# Mutations in a minibinder designed against a bacterial PilZ domain-containing protein

Target, a bacterial PilZ domain-containing protein: MMTSDRTIRWIENLAEQELLIKSGEKSSIDISTTKEEVLSVETGNFVQDLLHQFEYLVRLFNSRVDSDGLQIKLVRGSDSGSGFSLIRNRMKLTLSAPSPGRIQLGCMKIVEEGAAMPPKTTVMFTGVIESEFGTFHDVEWYFLGAKVGAEQVARHYLTEFIQASR

Starting binder, 82 residues: NDDDNYNYRLQVPLEESLKPKAGKLLRRSKTKPEFEGYKFKVDDEGILAIKSFDPDFTADDEDKLLSDTISFLHDFAKEMAQ

Structure prediction before any mutation:
């Protein structure tokens, strides 16, 4: 059985905690702060996993459509931020991580009401994926009460986005 | 009228039967710091949120505002389902 990347990260994190406690930089009483730090790192990792899944799937989709009007544009966030957006036909799907352990998606459509009015953004759908520590203290991600992975989330929301942006 | 040039407008569709409860929940939510400067209205399409902003409003500020609004909508939807 091959050792997963998650298992390796878990034991490396425990070793790092031991070193920080030994050095006096962290006390064993700071366990709640340690959980926040783990959630922050694992949230960043999950966003990267999601980005890679979306990049792959969008590239495949774009390779099968034959016009610019059918293609999806993926825009990465700023250097200081995490997250990314998909853009197609005045539709924008944004994925962000506003806090450790929370991933948010929102799909918005810009609807112009007239020349004298600014554009109006209409929310088409939203989603929130929240983390929980599993039985063995690993970070698990949940959507509507079900445990999910990055591939499942990407397939679901890419489908929703393609259908909404027609 | 150029006042609307600096307004971010967000429309959330809502069923008619939910509009009275939405009005009550929106009044509670107006005190949250992330919604400072928002005006909320329940109209015939649902909830309309209007944010006035400074002309120096950047793309990063817009992304932050969008993220905060998605968080609000998620918490709001949870409240409506109860």
């Amino acid at each position: 059985m091959m050792t997963s990347d998650r298992t390796i990260r878990w034991i490396e994190n425990l070793a790092e905690q031991e070193l920080l406690i030994k050095s006096g930089e962290k006390s064993s009483i700071d366990i709640s702060t340690t959980k926040e730090e783990v959630l922050s790192v694992e949230t960043g990792n999950f966003v990267q996993d999601l980005l890679h899944q979306f990049e792959y799937l969008v590239r495949l989709f774009n390779s099968r459509v034959d016009s610019d009007g059918l293609q999806i544009k993926l825009v990465r966030g700023s250097d200081s931020g995490s997250g990314f957006s998909l853009i197609r036909n005045r539709m924008k799907l944004t994925l962000s991580a506003p806090s450790p352990g929370r991933i948010q998606l929102g799909c918005m459509k810009i609807v112009e009401e007239g020349a004298a009015m600014p554009p109006k953004t209409t929310v088409m759908f939203t989603g929130v994926i929240e983390s929980e520590f599993g039985t063995f203290h690993d970070v698990e991600w949940y959507f509507l009460g079900a445990k999910v992975g990055a591939e499942q989330v990407a397939r679901h929301y890419l489908t929703e986005f393609i259908q909404a942006s027609r | 009228n150029d006042d609307d040039n600096y307004n971010y407008r967000l429309q959330v569709p809502l069923e008619e039967s939910l509009k009275p409860k939405a009005g009550k929940l929106l009044r509670r939510s107006k005190t949250k710091p992330e919604f400072e400067g928002y005006k909320f209205k329940v109209d015939d399409e649902g909830i309309l949120a209007i944010k006035s902003f400074d002309p120096d409003f950047t793309a990063d500020d817009e992304d932050k505002l969008l993220s905060d609004t998605i968080s609000f909508l998620h918490d709001f939807a949870k409240e409506m389902a109860q």

All structures and binding outcomes here are predictions drawn from modeled interfaces, and none was measured.

## Trial 1: L73I

The mutation L73I replaced a leucine in the binder's second helix that had no consistent contact with the target. Computed binding went up from the starting design, and I73 was carried forward.

The isoleucine made no consistent contact either. Elsewhere, binder H74 gained a hydrogen bond to target E130 and binder P13 met target V123, although binder K78 also came near the similarly charged target R102. Any benefit was probably indirect, perhaps a small change in how the helix settled.

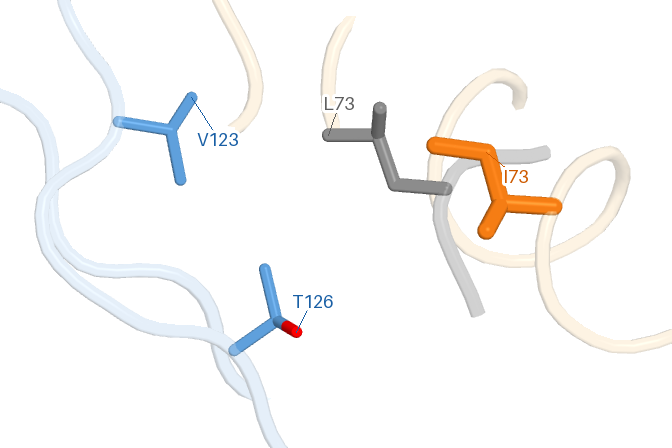
L73I near target V123 and T126, with the old side chain in gray, the new one in orange and target residues in blue. Here and below, any dashes link polar atoms that lie close in one sampled model; the description keeps to bonds found in a majority of the models.

## Trial 2: H74M

Binder H74, in the same helix, rested against target V128 and E130 and hydrogen-bonded to E130. With methionine in its place, computed binding fell sharply, and histidine was retained.

The variant could not be placed on the target with confidence. Methionine can cover a nonpolar surface but cannot donate a hydrogen bond to a carboxylate, which may explain the loss.

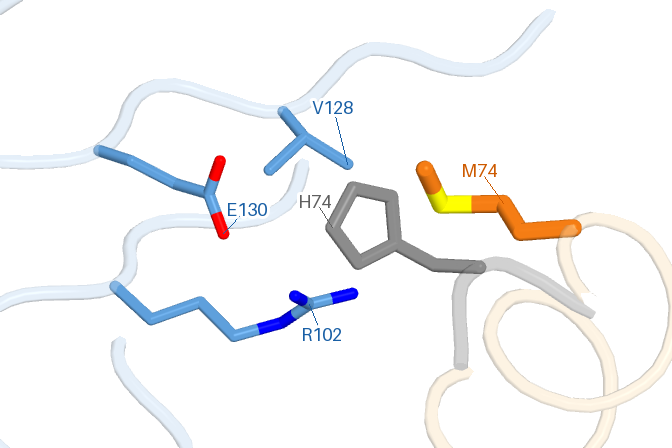
H74M with target R102, V128 and E130.

## Trial 3: D63A

D63A shortened an aspartate in the binder's second helix that formed a salt bridge with target K92. Computed binding went down, so the mutation was dropped.

A63 had no lasting contact with the target, and binder P13 lost touch with target V123. The likeliest cost was the missing charge pair, since a methyl group offers nothing to the lysine's positive charge.

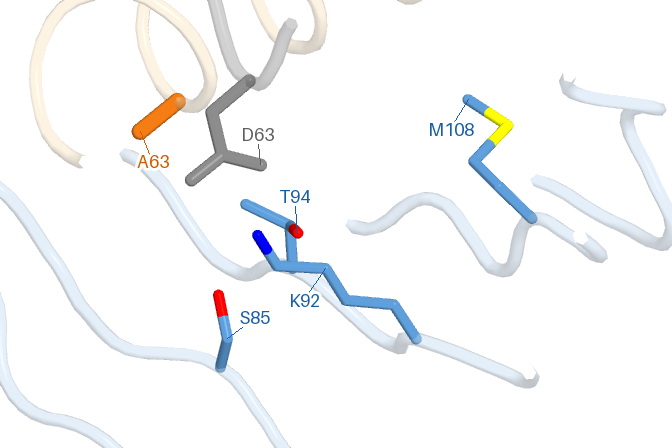
D63A with target S85, K92, T94 and M108.

## Trial 4: L66Y

Binder L66, about a helical turn further along, lay against target M108. Changing it to tyrosine lowered computed binding relative to the best design so far, and leucine stayed.

Y66 touched target K92 as well as M108, and new contacts appeared with target T122 and L105. However, binder H74 lost its hydrogen bond to target E130, and binder K78 lost its salt bridge to that residue. The larger ring may have shifted the helix, trading these polar interactions for less useful packing.

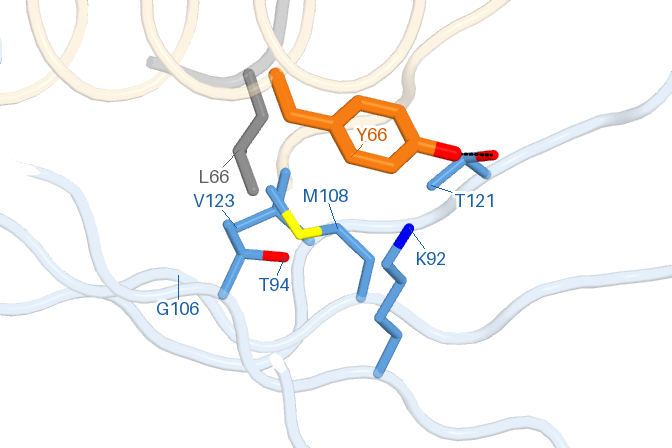
L66Y with target K92, T94, G106, M108, T121 and V123.

## Trial 5: H74F

H74F put phenylalanine in place of the binder histidine that contacted target V128 and hydrogen-bonded to target E130. A large drop in computed binding followed, and the mutation was set aside.

As with methionine, modeling gave no reliable arrangement of the complex. Phenylalanine keeps a flat ring but lacks histidine's nitrogens. Together, the two variants suggested that this position needs a polar partner for E130, beyond nonpolar bulk or aromaticity.

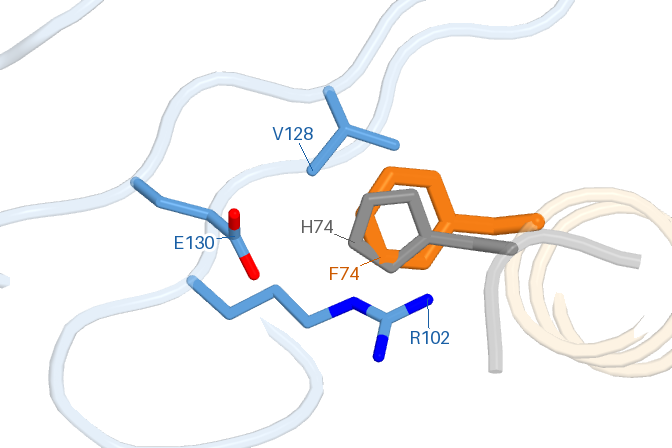
H74F with target R102, V128 and E130.

## Trial 6: Y8W

In the binder's first strand, Y8 leaned on target T121 and formed a hydrogen bond with it. Tryptophan here brought computed binding down and was not kept.

W8 still touched T121, but without the hydrogen bond. Binder R9 also lost its bond to the backbone of target P118, and binder P13 its contact with target V123. The bulkier ring, lacking tyrosine's hydroxyl, probably fitted this part of the target less well.

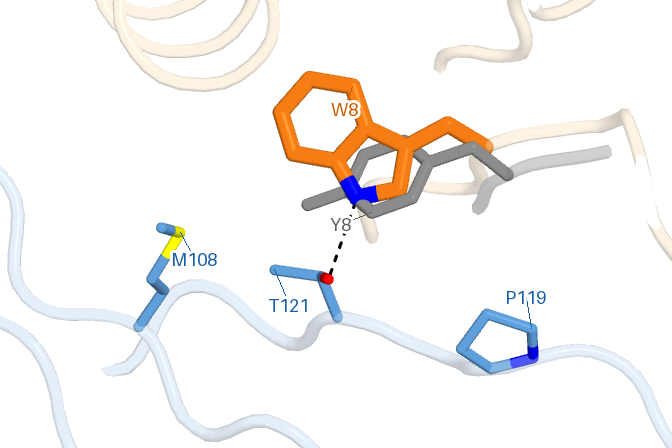
Y8W with target M108, P119 and T121.

## Trial 7: R9E

R9E reversed a charge in the binder's first strand. The arginine formed a salt bridge with target E113, hydrogen-bonded to the backbone of P118, lay against K120 and paired backbone to backbone with T121. Computed binding rose substantially, and L73I+R9E became the best design so far.

E9 gave up the interactions with E113 and P118 but kept the others and added a backbone hydrogen bond with target P119. Binder E62 also reached target T121. Removing a long, positive side chain from beside K120 may have eased repulsion and let the strand pairing extend, outweighing the lost salt bridge.

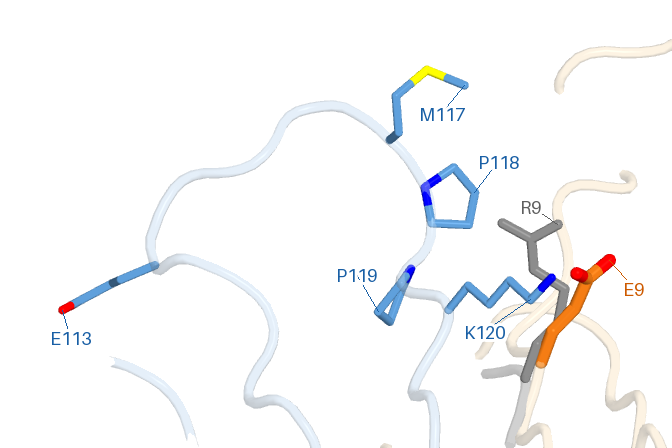
R9E with target E113, M117, P118, P119 and K120.

## Trial 8: I70S

Binder I70, in the second helix, sat against target Q104 and T126. Replacing it with serine sent computed binding steeply down, so isoleucine remained.

S70 reached only T126. Binder S67 lost its hydrogen bonds to target Q104 and binder Y6 left target P118, while a hydrogen bond from binder Y8 to target T121 appeared. The branched, nonpolar isoleucine probably filled the space between helix and target strands in a way that a small polar residue could not.

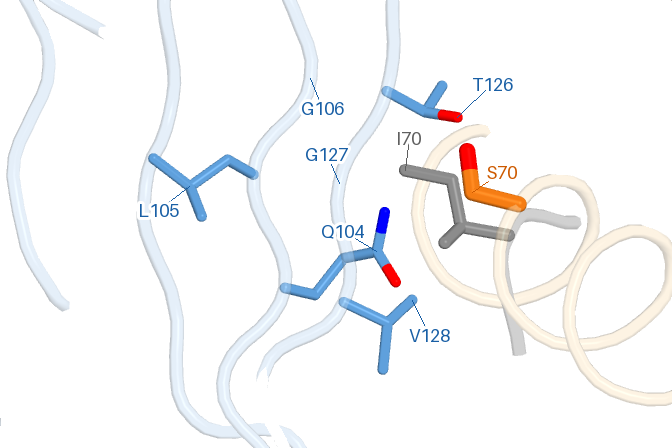
I70S with target Q104, L105, G106, T126, G127 and V128.

## Trial 9: P13A

P13A changed a proline in the binder's first strand that touched target V123. Computed binding went down by a wide margin, and proline was kept.

No dependable model of the bound variant emerged. One small contact hardly explains so large an effect. Proline restricts backbone rotation, so it may have held the strand in a shape suited to the target.

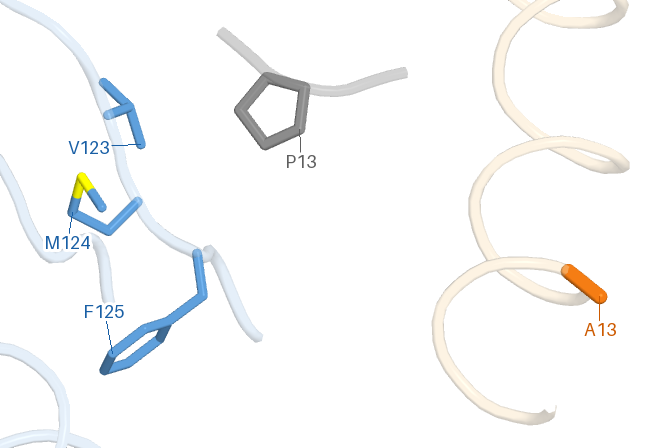
P13A laid onto the earlier design's pose, with target V123, M124 and F125.

## Trial 10: S67T

Binder S67, in the second helix, made hydrogen bonds to target Q104, including one involving backbone. Threonine left computed binding essentially unchanged, and the best design so far kept serine.

T67 preserved the backbone bond, lost the other and touched target P98. Binder Y8 also gained a hydrogen bond to target T121. The gains and the loss may have roughly canceled.

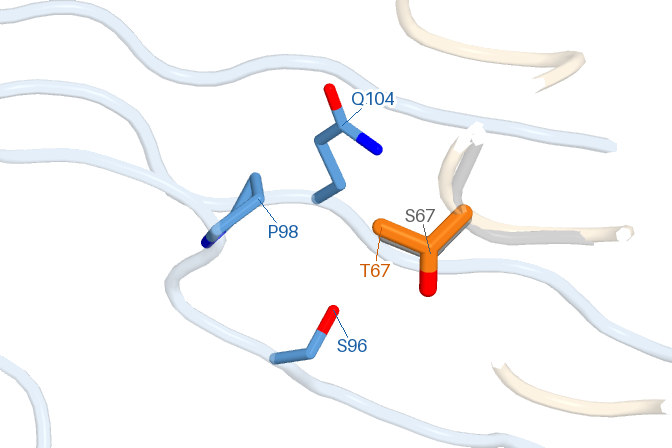
S67T with target S96, P98 and Q104.

## Trial 11: E9L

Binder E9 lay against target K120 and made backbone hydrogen bonds with P119 and T121. Computed binding held about level when it became leucine, and glutamate stayed in place.

L9 kept all these interactions and also touched target P118. Since an uncharged residue did as well, the earlier gain from R9E probably owed more to removing arginine and extending the backbone pairing than to adding negative charge.

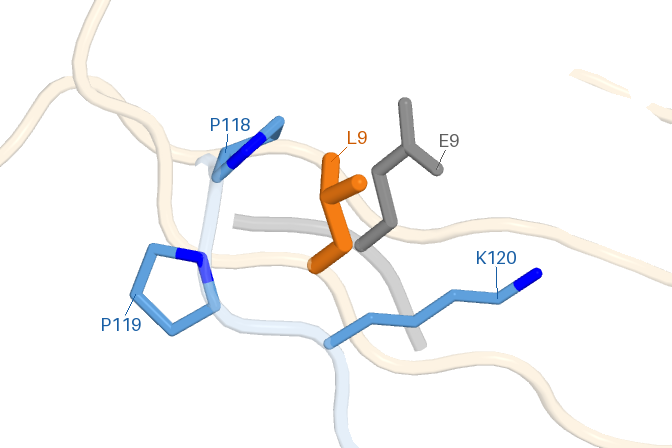
E9L with target P118, P119 and K120.

## Trial 12: E62Q

E62Q neutralized a glutamate in the binder's second helix that contacted target M108 and T121 and hydrogen-bonded to T121. There was no appreciable change in computed binding, and the mutation was not adopted.

Q62 kept the hydrogen bond and the M108 contact, while its other packing moved from T121 to target M117. An amide can hydrogen-bond to threonine much as a carboxylate can, so the charge appeared unimportant here.

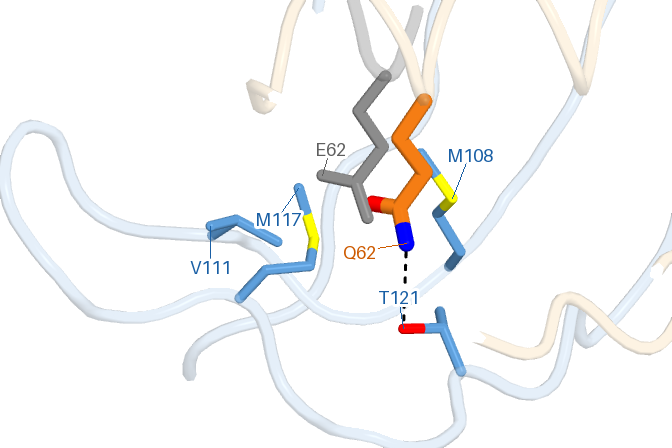
E62Q with target M108, V111, M117 and T121.

## Trial 13: Q11E

In the best design so far, binder Q11 engaged the target through backbone hydrogen bonds with T121 and V123. Glutamate at this strand position raised computed binding, and L73I+R9E+Q11E was carried forward.

E11 kept the backbone pairing, settled against target K120 and T122, and formed a salt bridge with K120 and a hydrogen bond to T122. Binder Y8 gained a hydrogen bond to target T121, whereas binder E62 lost its contacts with M108 and T121. A carboxylate able to serve both the lysine and the threonine was the likely advantage over the neutral amide.

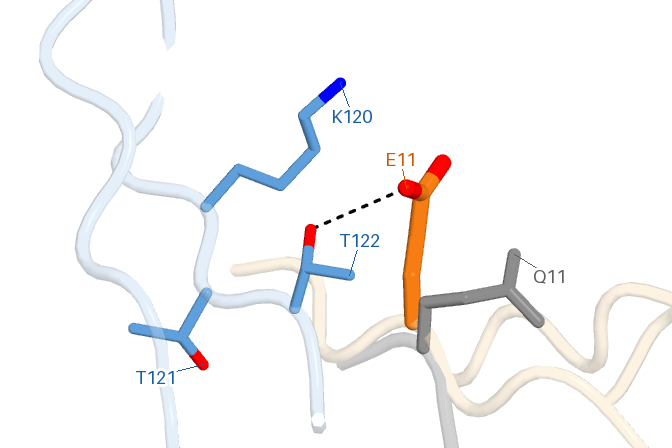
Q11E with target K120, T121 and T122.

## Trial 14: I70S

I70S was tested again, now in the design carrying E11, where binder I70 still rested on target Q104 and T126. Computed binding dropped heavily, and isoleucine was again retained.

This time the binder's position on the target could not be predicted reliably. The added interactions along the strand apparently could not make up for lost packing beneath the helix.

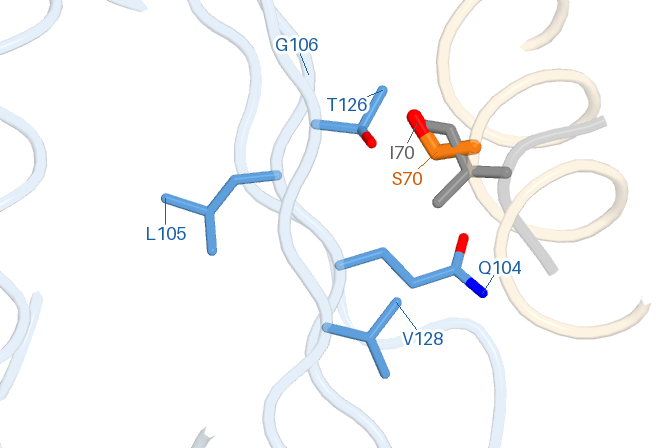
I70S with target Q104, L105, G106, T126 and V128.

## Trial 15: P13L

Binder P13 only grazed target V123 in the best design so far. With leucine substituted, computed binding went far down, and the mutation was discarded.

L13 brushed target V123 and M124. Binder D63 lost its salt bridge with target K92, binder Y8 lost contact with target P119, and binder D75 came close to the likewise negative target E130. Both a small and a large replacement had now fared poorly, which pointed to proline's backbone constraint more than its contact area.

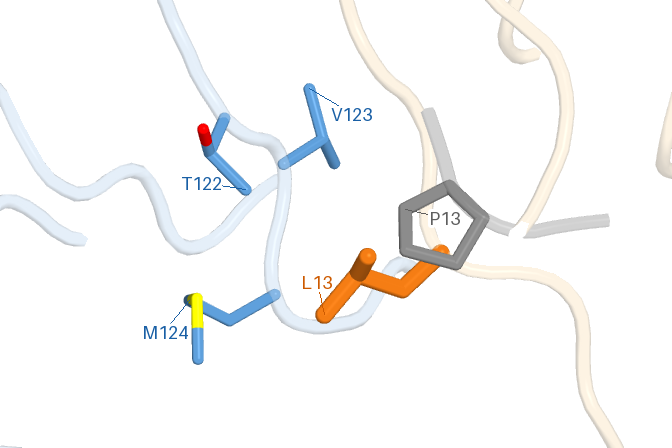
P13L with target T122, V123 and M124.

## Trial 16: N7W

N7W enlarged a residue in the binder's first strand that made only glancing contact with target P118 and P119. Computed binding decreased, and asparagine was kept.

W7 merely skimmed those prolines and target M117. Binder E62 regained its hydrogen bond to target T121 and binder L66 reached target V123, but binder E11 lost both its packing and its hydrogen bond with target T122. The ring seemed to find little to bury itself against and may have disturbed the strand.

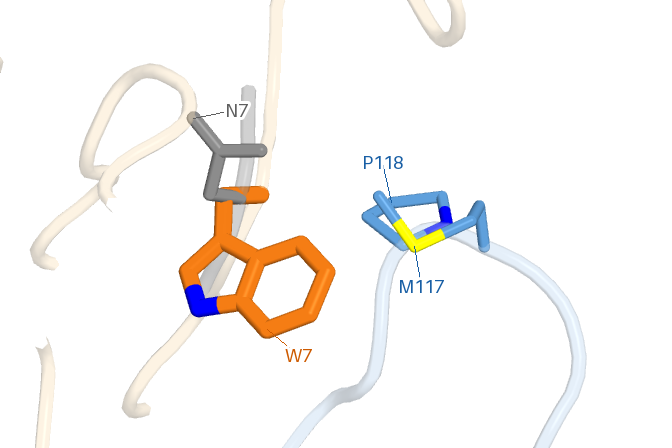
N7W with target M117 and P118.

## The final design and what the target favors

The best design overall was L73I+R9E+Q11E. Its computed binding was far above that of the starting design, and its interface was predicted with confidence.

Final binder: NDDDNYNYELEVPLEESLKPKAGKLLRRSKTKPEFEGYKFKVDDEGILAIKSFDPDFTADDEDKLLSDTISFIHDFAKEMAQ

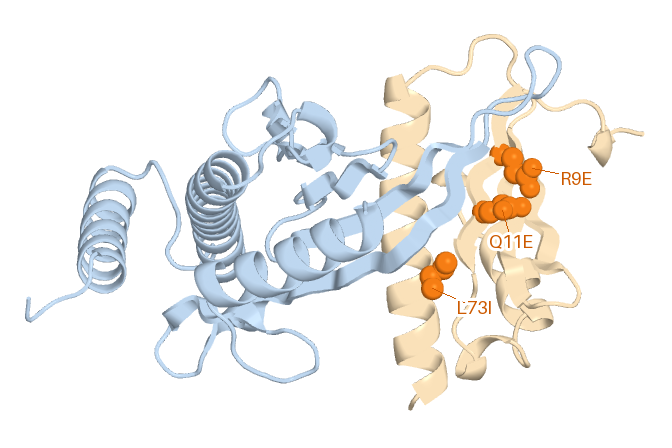
The whole final complex, with the target in pale blue, the binder in pale orange and side chains that differ from the start as orange spheres.

The predictions favored a binder strand that paired its backbone, through positions 9 and 11, with target P119, T121 and V123. Binder position 11 did better with glutamate, which engaged target K120 and T122. Position 9 accepted glutamate or leucine, both preferable to arginine. Tyrosine suited position 8 beside target T121, and proline was strongly preferred at 13. Binder L10 and V12 supplied nonpolar contact with target V123, though neither was varied.

Along the binder's second helix, the predictions favored an acid at 63 for target K92, leucine at 66 for M108, a substantial nonpolar side chain such as isoleucine at 70 for Q104 and T126, and histidine at 74 for V128 and E130. Isoleucine at 73 appeared to help indirectly, while positions 62 and 67 tolerated conservative polar changes. Binder S71 and D75 paired with target R102, and binder K78 with target E130, but these positions went untested.

The changes to avoid, according to the predictions, were larger aromatic rings at binder positions 7, 8 and 66 and loss of the charge at 63. Most costly of all were serine at 70, nonpolar replacements for H74 and substitution of P13.